Student: A phenylalanine on a helix, with arginines and glutamates nearby, marks this site on a DUF4258 domain-containing protein from Hyphomicrobiales.

The target is: MSNIIPMKAPQPKKLSRQEFKNHVLKLLETGQVKVTAHLRRDHPERAISFRQIEMCLEKGTVQTDPFLNAYGNWQGEIYRHMAGQELIVVAALEWEEQVIVITAFEP

The starting nanobody is: QVQLQESGGGLVQPGGSLRLSCAASGDVESIVKMGWYRQSPGKQRELVATINSLGYPNHVYSVKGRFTISRENAKNAWYLQMNSLKPEDTGVYYCHARLYDGEDSWGQGTQVTVSS

Computed backbone of the complex, before any changes:
């Protein structure tokens, strides 16, 4: 079996909280963010806005160790507290392609 | 859906300047990235500059220091200030928006011609 090198760097087998955040930030800076269809279809008046999600991705902290999810993507939870409001964004990395926002909620 | 309207193209001498404008309408809150692409004759459309919804700009190497992308949130608009124009900057410039569902929206293009 030949060694096929993908067009992008291979996904690492270990990823620290800081490394996860750094990759999220790189993709956010280039606008490589996608929100799942389920999150988009939730009722808007109870929904967390994309702008709130975006700020959490940018300014929040990864509080638990990231892990490889069932799809093989690195997944983490990013937490932010601002002005009496708390937000958790659950995000996965499609490695070096985009951040997938899986869900977001107020804890 | 987002609709994009470009303006500001034209004919200019080498070393001159132009300012392109793009106005967005429709579901503008869905935009995650805004940008400008260009297409020279016989070439594929290529990225020139982007600015994301948080205000982070990025410019390709060939235009860095000469072009500046900016945005005006109150008008749902972004701009490309093009200085020190060179003949190789000639092409059709397209306004672009990437939406958070992964879809792209494009303007119809505006011609920029840099010629003596």
């Amino acid at each position: 079996m030949s060694n096929i090198i993908p067009m992008k760097a291979p996904q690492p087998k270990k990823l620290s909280r800081q490394e996860f955040k750094n990759h999220v930030l790189k993709l956010l800076e280039t606008g490589q963010v996608k929100v799942t269809a389920h999150l988009r279809r939730d009722h808007p008046e109870r929904a967390i806005s994309f702008r709130q999600i975006e700020m959490c991705l940018e300014k929040g902290t990864v509080q638990t160790d990231p892990f490889l999810n069932a799809y093989g993507n690195w997944q983490g939870e990013i937490y932010r507290h601002m002005a009496g409001q708390e937000l958790i964004v659950v995000a996965a990395l499609e490695w070096e392609e985009q951040v997938i926002v899986i869900t977001a909620f107020e804890p | 859906q987002v609709q994009l309207q470009e303006s500001g193209g034209g004919l200019v001498q080498p070393g001159g300047s132009l300012r392109l404008s793009c106005a967005a309408s429709g579901d503008v809150e869905s935009i995650v990235k805004m940008g400008w692409y260009r297409q020279s004759p016989g070439k594929q459309r290529e990225l020139v500059a982007t600015i994301n919804s948080l205000g982070y700009p990025n410019h390709v190497y060939s235009v860095k220091g000469r072009f500046t992308i900016s945005r005006e949130n109150a008008k749902n608009a972004w701009y490309l200030q093009m200085n020190s124009l060179k003949p190789e900057d000639t092409g059709v410039y397209y306004c672009h928006a990437r939406l958070y569902d992964g879809e792209d929206s494009w303007g119809q293009g505006t011609q920029v011609t840099v010629s003596s």

Tutor: All the structures and outcomes we discuss are computed, and none is measured. Numbering runs sequentially along each chain, not by an antibody scheme.

Student: What about editing the binder with I to L at position 31, K to P at position 33 and Y to F at position 56?

Tutor: I31's backbone hydrogen-bonds to target R51, K33 to the target T30 backbone, and Y56 to target E58. Predicted binding is far weaker, with no reliable pose. Proline may distort CDR1, and phenylalanine lacks the bonding hydroxyl, but their effects cannot be separated.

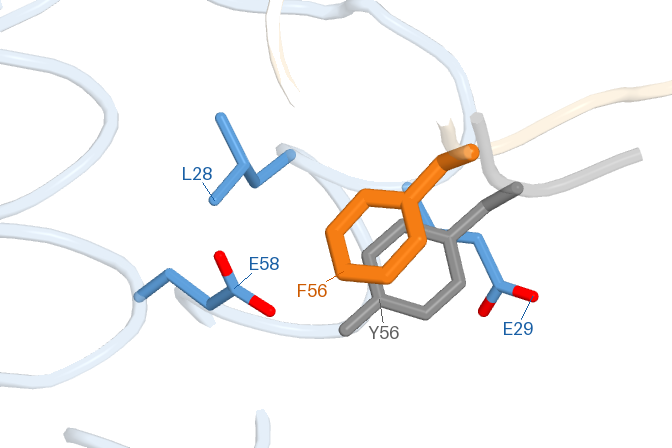
Y to F at position 56, with the old side chain gray, the new one orange, and target L28, E29 and E58 blue. Dashes in these pictures mark polar contacts in a single prediction; the discussion ignores those that don't recur across predictions.

Student: And E to H at position 29 with L to K at position 54?

Tutor: Binder E29 forms a salt bridge with target R51, while L54 rests against target L28, E54 and E58. Computed binding drops sharply, and the placement is uncertain. Burying a charge against target L28 may contribute.

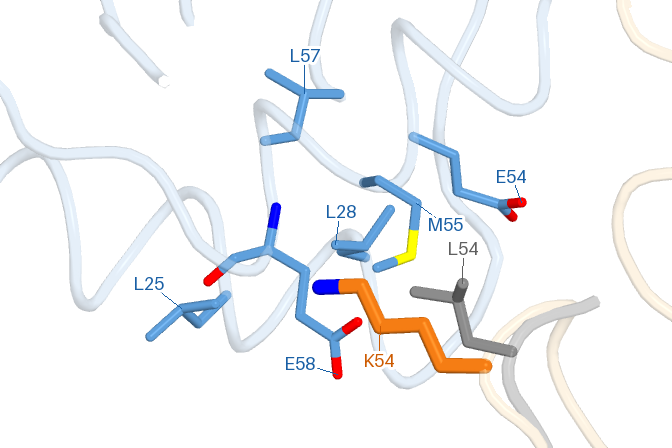
L to K at position 54, overlaid on the earlier pose beside target L28, E54 and E58.

Student: What of V to I at position 32, N to L at position 52 and L to R at position 54?

Tutor: V32 touches target F50, and both N52 and L54 meet target L28, N52 by bonding to its backbone. This is a much poorer predicted binder, with no settled pose. Leucine cannot make that bond, and charge may again be unwelcome at 54.

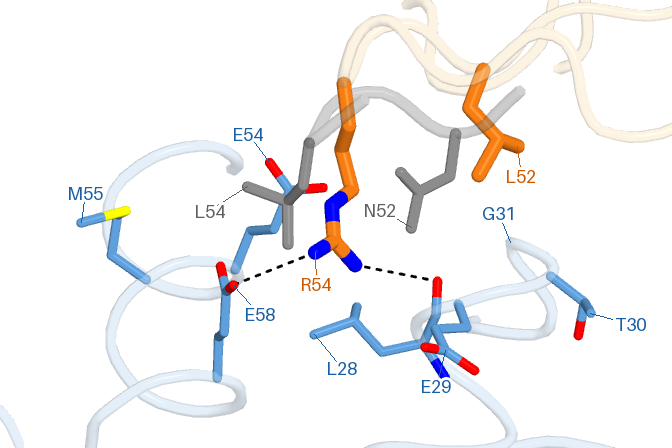
L to R at position 54 and N to L at position 52, near target L28, E54 and E58.

Student: S to F at position 53, alone?

Tutor: S53 hydrogen-bonds to target E54. The edit is predicted to be very damaging, leaving no trustworthy contacts. The ring probably has no room against the target helix.

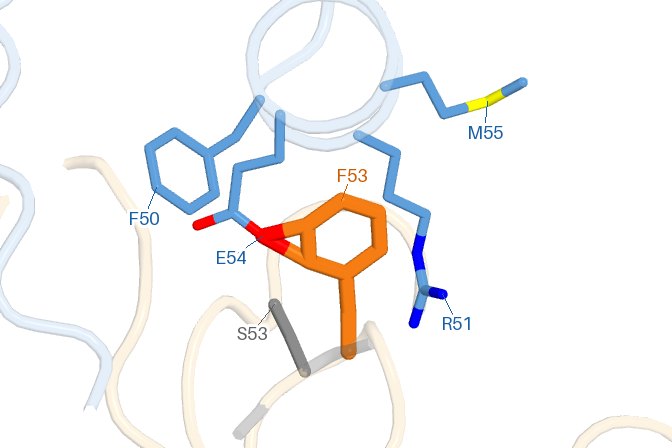
S to F at position 53, near target F50, R51 and E54.

Student: How does Y to D at position 56 fare?

Tutor: Y56 lies against target E29 and bonds to target E58. Computed binding goes far down, and no clear pose emerges. Those two glutamates likely repel aspartate.

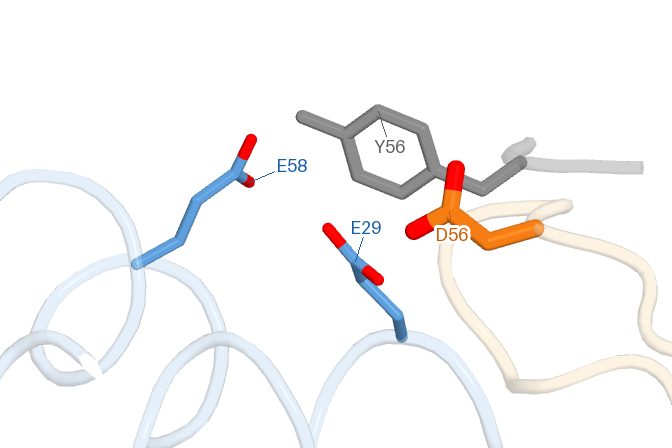
Y to D at position 56, with target E29 and E58.

Student: And S to G at position 53?

Tutor: This removes the hydroxyl that bonds to target E54. The edit is predicted to strengthen binding, so this mutant becomes the running best. Glycine only grazes target R51 and E54, and binder Y100 loses its contact with target R40. The contacts don't explain the gain.

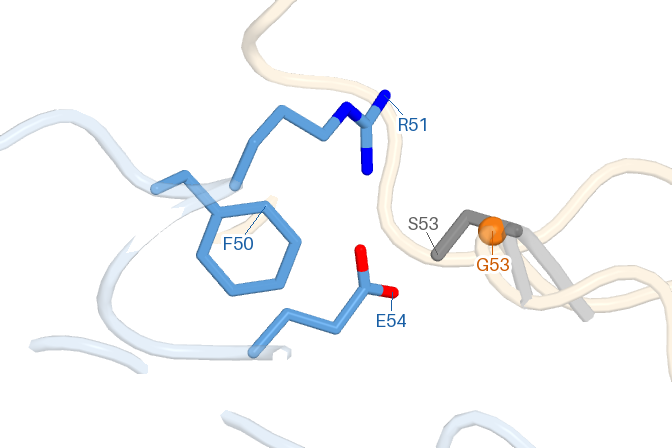
S to G at position 53, near target F50, R51 and E54.

Student: What about Y to R at position 56, N to R at position 58 and D to N at position 101?

Tutor: Y56 engages target E29 and E58, N58 brushes target E29 and T30, and D101 skims target K34 and V35. Predicted binding is much weaker, with the pose unresolved. Adding positive charge near glutamates is apparently not enough.

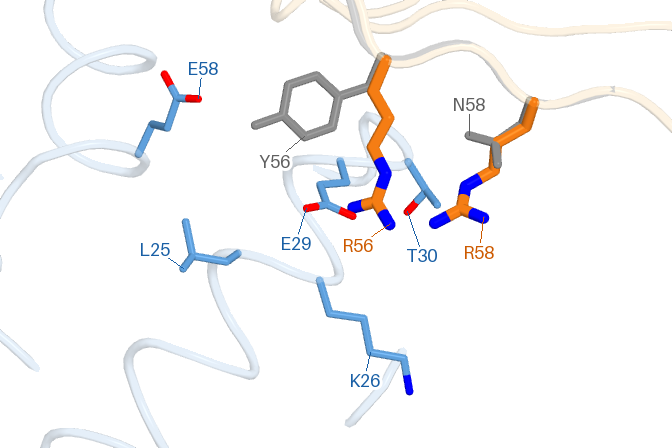
Y to R at position 56 and N to R at position 58, overlaid on the earlier pose near target E29, T30 and E58.

Student: K to V at position 33?

Tutor: K33 bonds to the target T30 backbone and touches target G31. Computed binding goes up, and valine joins G53 in the running best. It keeps only the G31 contact. Glycine leaves its backbone accessible, and a compact nonpolar group may cover it better than flexible, charged lysine.

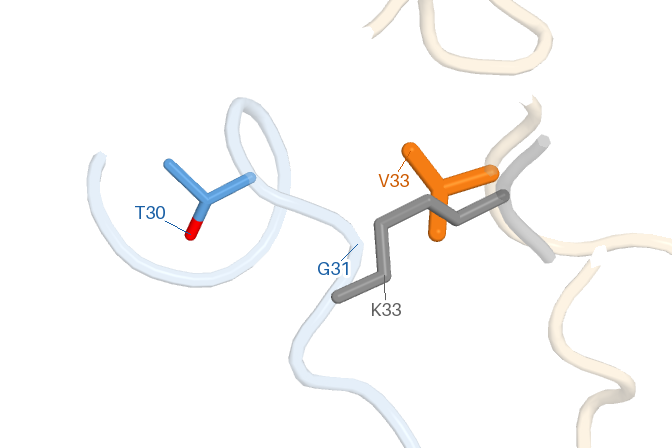
K to V at position 33, with target T30 and G31.

Student: What does D to W at position 27 do?

Tutor: D27 has no consistent contact with the target. The edit is predicted to weaken binding greatly. Tryptophan does reach target R40, so the contacts don't account for the loss.

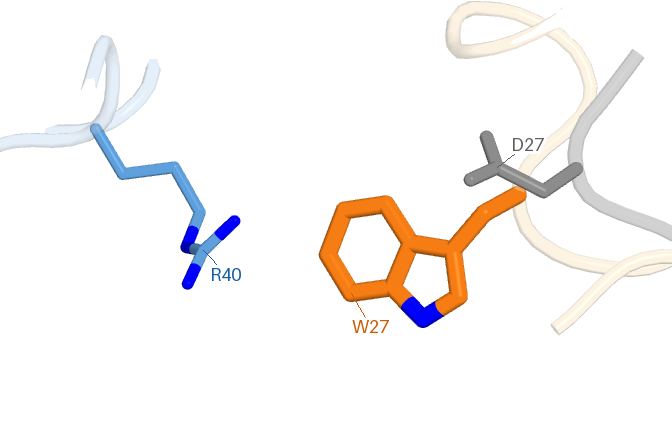
D to W at position 27, with target R40.

Student: And Y to K at position 56?

Tutor: Y56 leans on target E29 and E58, bonding to the latter. The mutant is a poorer predicted binder. Lysine forms a salt bridge with target E29 but lets go of E58, suggesting that spanning both is worth more than one charge pair.

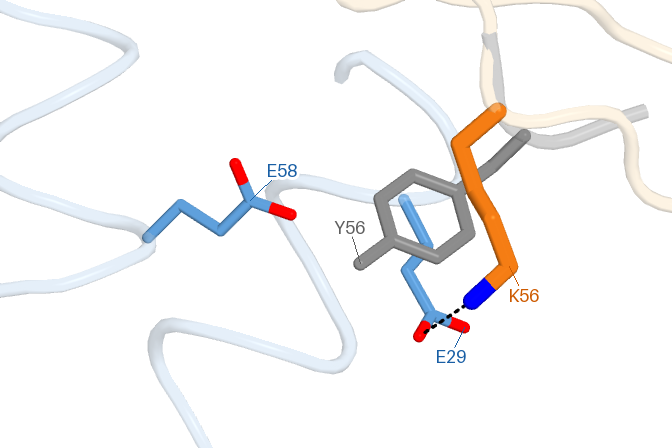
Y to K at position 56, with target E29 and E58.

Student: V to D at position 33?

Tutor: Binder V33 covers target G31. Computed binding falls steeply, with no dependable pose. Aspartate would probably shed water there without gaining a positive partner.

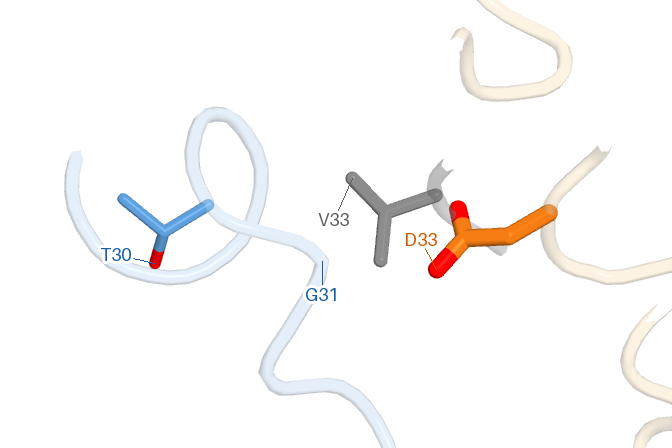
V to D at position 33, with target T30 and G31.

Student: How about V to N at position 32?

Tutor: V32 sits against target G31 and F50. Predicted binding is weaker. Asparagine bonds to the backbone of target G31 and V33, and binder Y100 gains a bond to target E54. However, position 32 loses its packing, binder I31 its bond to target R51, and binder N52 its packing against target E29. The new bonds seemingly don't repay that.

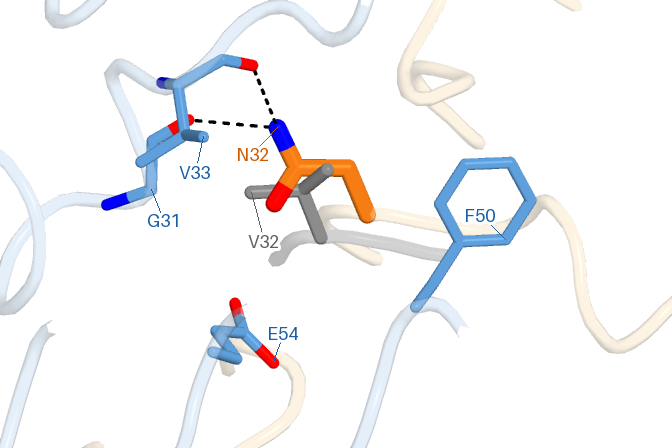
V to N at position 32, near target G31, V33 and F50.

Student: What about N to T at position 52 with G to S at position 53?

Tutor: N52 bonds to the backbone of target L28 and E29, while G53 hardly reaches target R51 and E54. The pair is predicted to be advantageous, and both edits are kept. T52 nestles against target T30, S53 regains its bond to target E54, and the backbones of binder V28 and E29 bond to target R51. Glycine was favored earlier, so serine's value may depend on its neighbor, though neither edit is isolated here.

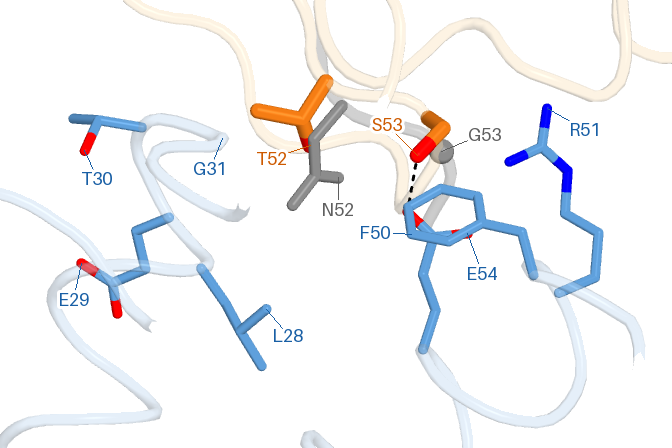
N to T at position 52 and G to S at position 53, near target L28, T30 and E54.

Student: And V to N at position 32 on this background?

Tutor: V32 still touches target G31 and F50. Computed binding is about unchanged, so the running best keeps valine. The same new bonds appear as before, while binder V28 and E29 release target R51. Gains and losses may cancel here.

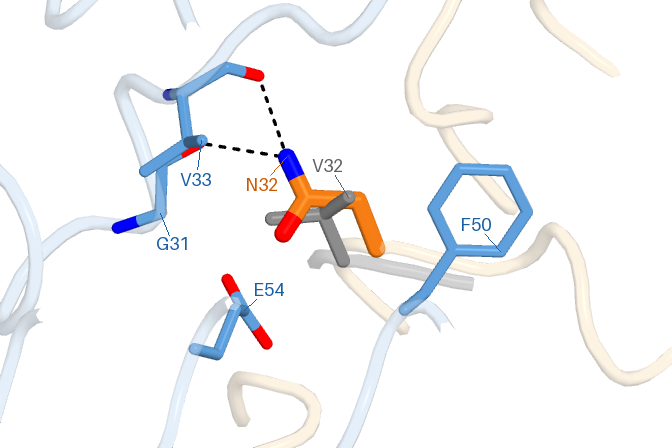
V to N at position 32, with target G31, V33, F50 and E54.

Student: V to E at position 32 with Y to M at position 100?

Tutor: Both old residues touch target F50, and Y100 also pairs backbone to backbone with target V35. This is a far poorer predicted binder, without a credible pose. A charge beside F50 and the missing ring could each hurt.

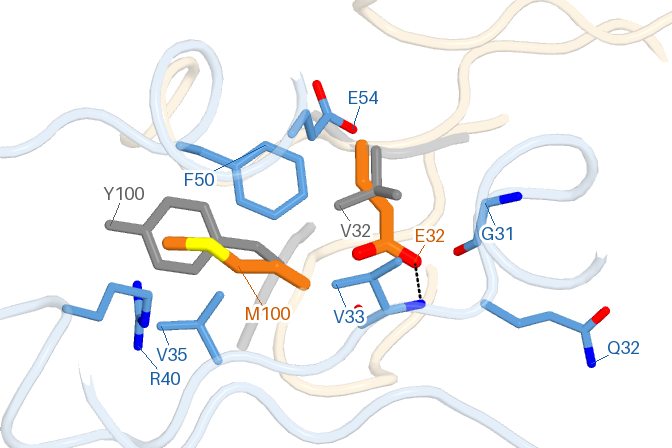
Y to M at position 100 and V to E at position 32, near target G31, V35 and F50.

Student: What of E to W at position 29 and T to F at position 52?

Tutor: Binder E29 pairs with target R51, and T52 meets target T30. Together the edits are predicted to weaken binding severely, and the placement is unclear. Phenylalanine may crowd the backbone around target T30, though tryptophan could share the blame.

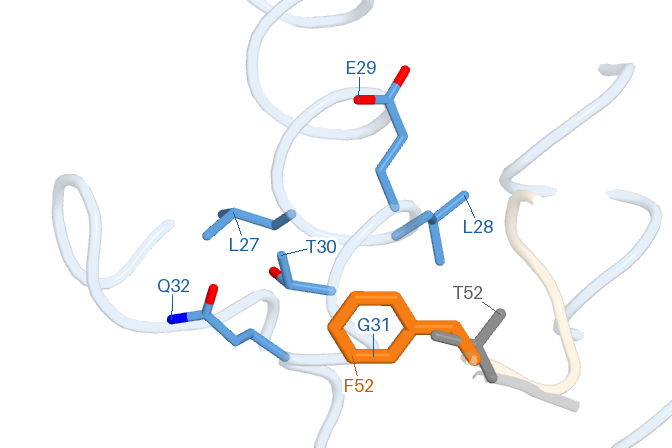
T to F at position 52, overlaid on the earlier pose near target L28, T30 and G31.

Student: And V to A at position 33, Y to K at position 56 and Y to F at position 100?

Tutor: Binder V33 contacts target G31, Y56 target E29 and E58, and Y100 target V35 and F50. Predicted binding is far weaker, with no firm pose. K56 was already unfavorable alone, and alanine may cover G31 poorly. This says little about F100 itself.

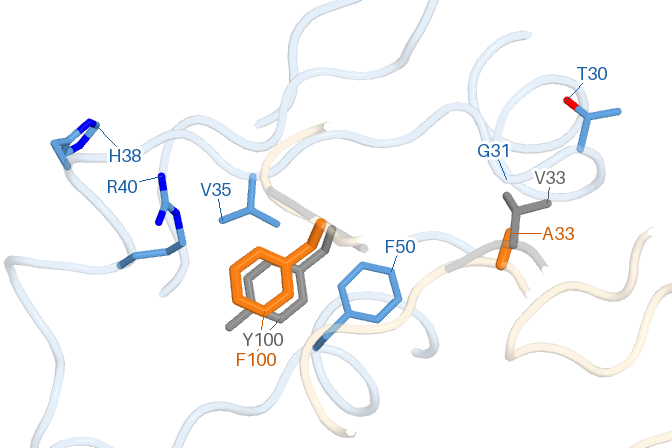
Y to F at position 100 and V to A at position 33, near target G31, V35 and F50.

Student: How about I to V at position 31, S to G at position 53 and Y to I at position 100?

Tutor: I31's backbone bonds to target R51, S53 bonds to target E54, and Y100 lies on target V35 and F50. Computed binding goes down. V31 and I100 preserve the old contacts, and I100 adds target R40, but the serine bond disappears, as do the backbone bonds from binder V28 and E29 to target R51. Those losses or the absent ring might be responsible.

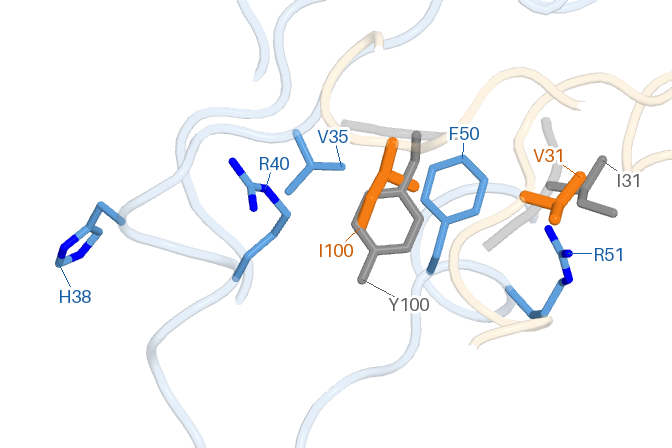
Y to I at position 100 and I to V at position 31, near target V35, R40, F50 and R51.

Student: What about E to D at position 29, Y to F at position 100 and D to S at position 101?

Tutor: Binder E29 holds target R51, Y100 meets target V35 and F50, and D101 grazes target K34 and V35. Predicted binding is stronger, and all three edits are kept. F100 retains the backbone pairing with target V35 and fits against target V33, V35, F50 and E54, while S101 touches target R40. D29 only brushes target F50, V32 leaves it, and CDR1 loses its bonds to target R51. A better seated ring may outweigh those losses, but no single edit can take the credit.

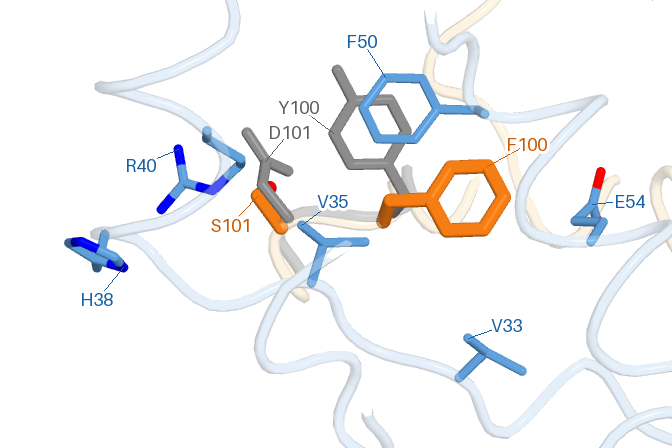
Y to F at position 100 and D to S at position 101, near target V33, V35, R40 and F50.

Student: Which design is best overall?

Tutor: That one, a far better predicted binder than the start. It differs by D29, V33, T52, F100 and S101.

Its sequence is: QVQLQESGGGLVQPGGSLRLSCAASGDVDSIVVMGWYRQSPGKQRELVATITSLGYPNHVYSVKGRFTISRENAKNAWYLQMNSLKPEDTGVYYCHARLFSGEDSWGQGTQVTVSS

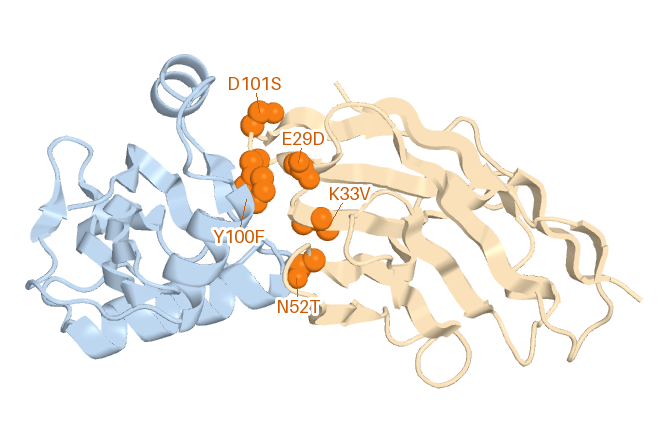
The whole final complex, with the target pale blue, the binder pale orange and the side chains changed from the start as orange spheres.

Student: So what does this target want from a binder?

Tutor: The predictions favor compact, uncharged side chains over target T30 and G31, supplied by binder V32, V33 and T52. They favor a small residue at 53 beside target E54, leucine at 54 against target L28, and tyrosine at 56 spanning target E29 and E58. In CDR3, they favor a ring at 100 against target V35 and F50, with its backbone paired to the target strand and S101 beside target R40. The evidence at 52, 54, 100 and 101 comes only from combined edits, and the salt bridge to target R51 appears dispensable.

They disfavor bulk at binder position 53, tryptophan at 27, and charge of either sign at 33 or 56. Less certainly, they argue against large nonpolar residues at 52 and charge at 32 or 54. Although the site is rich in charged residues, its modelled preference is mostly for close, neutral packing.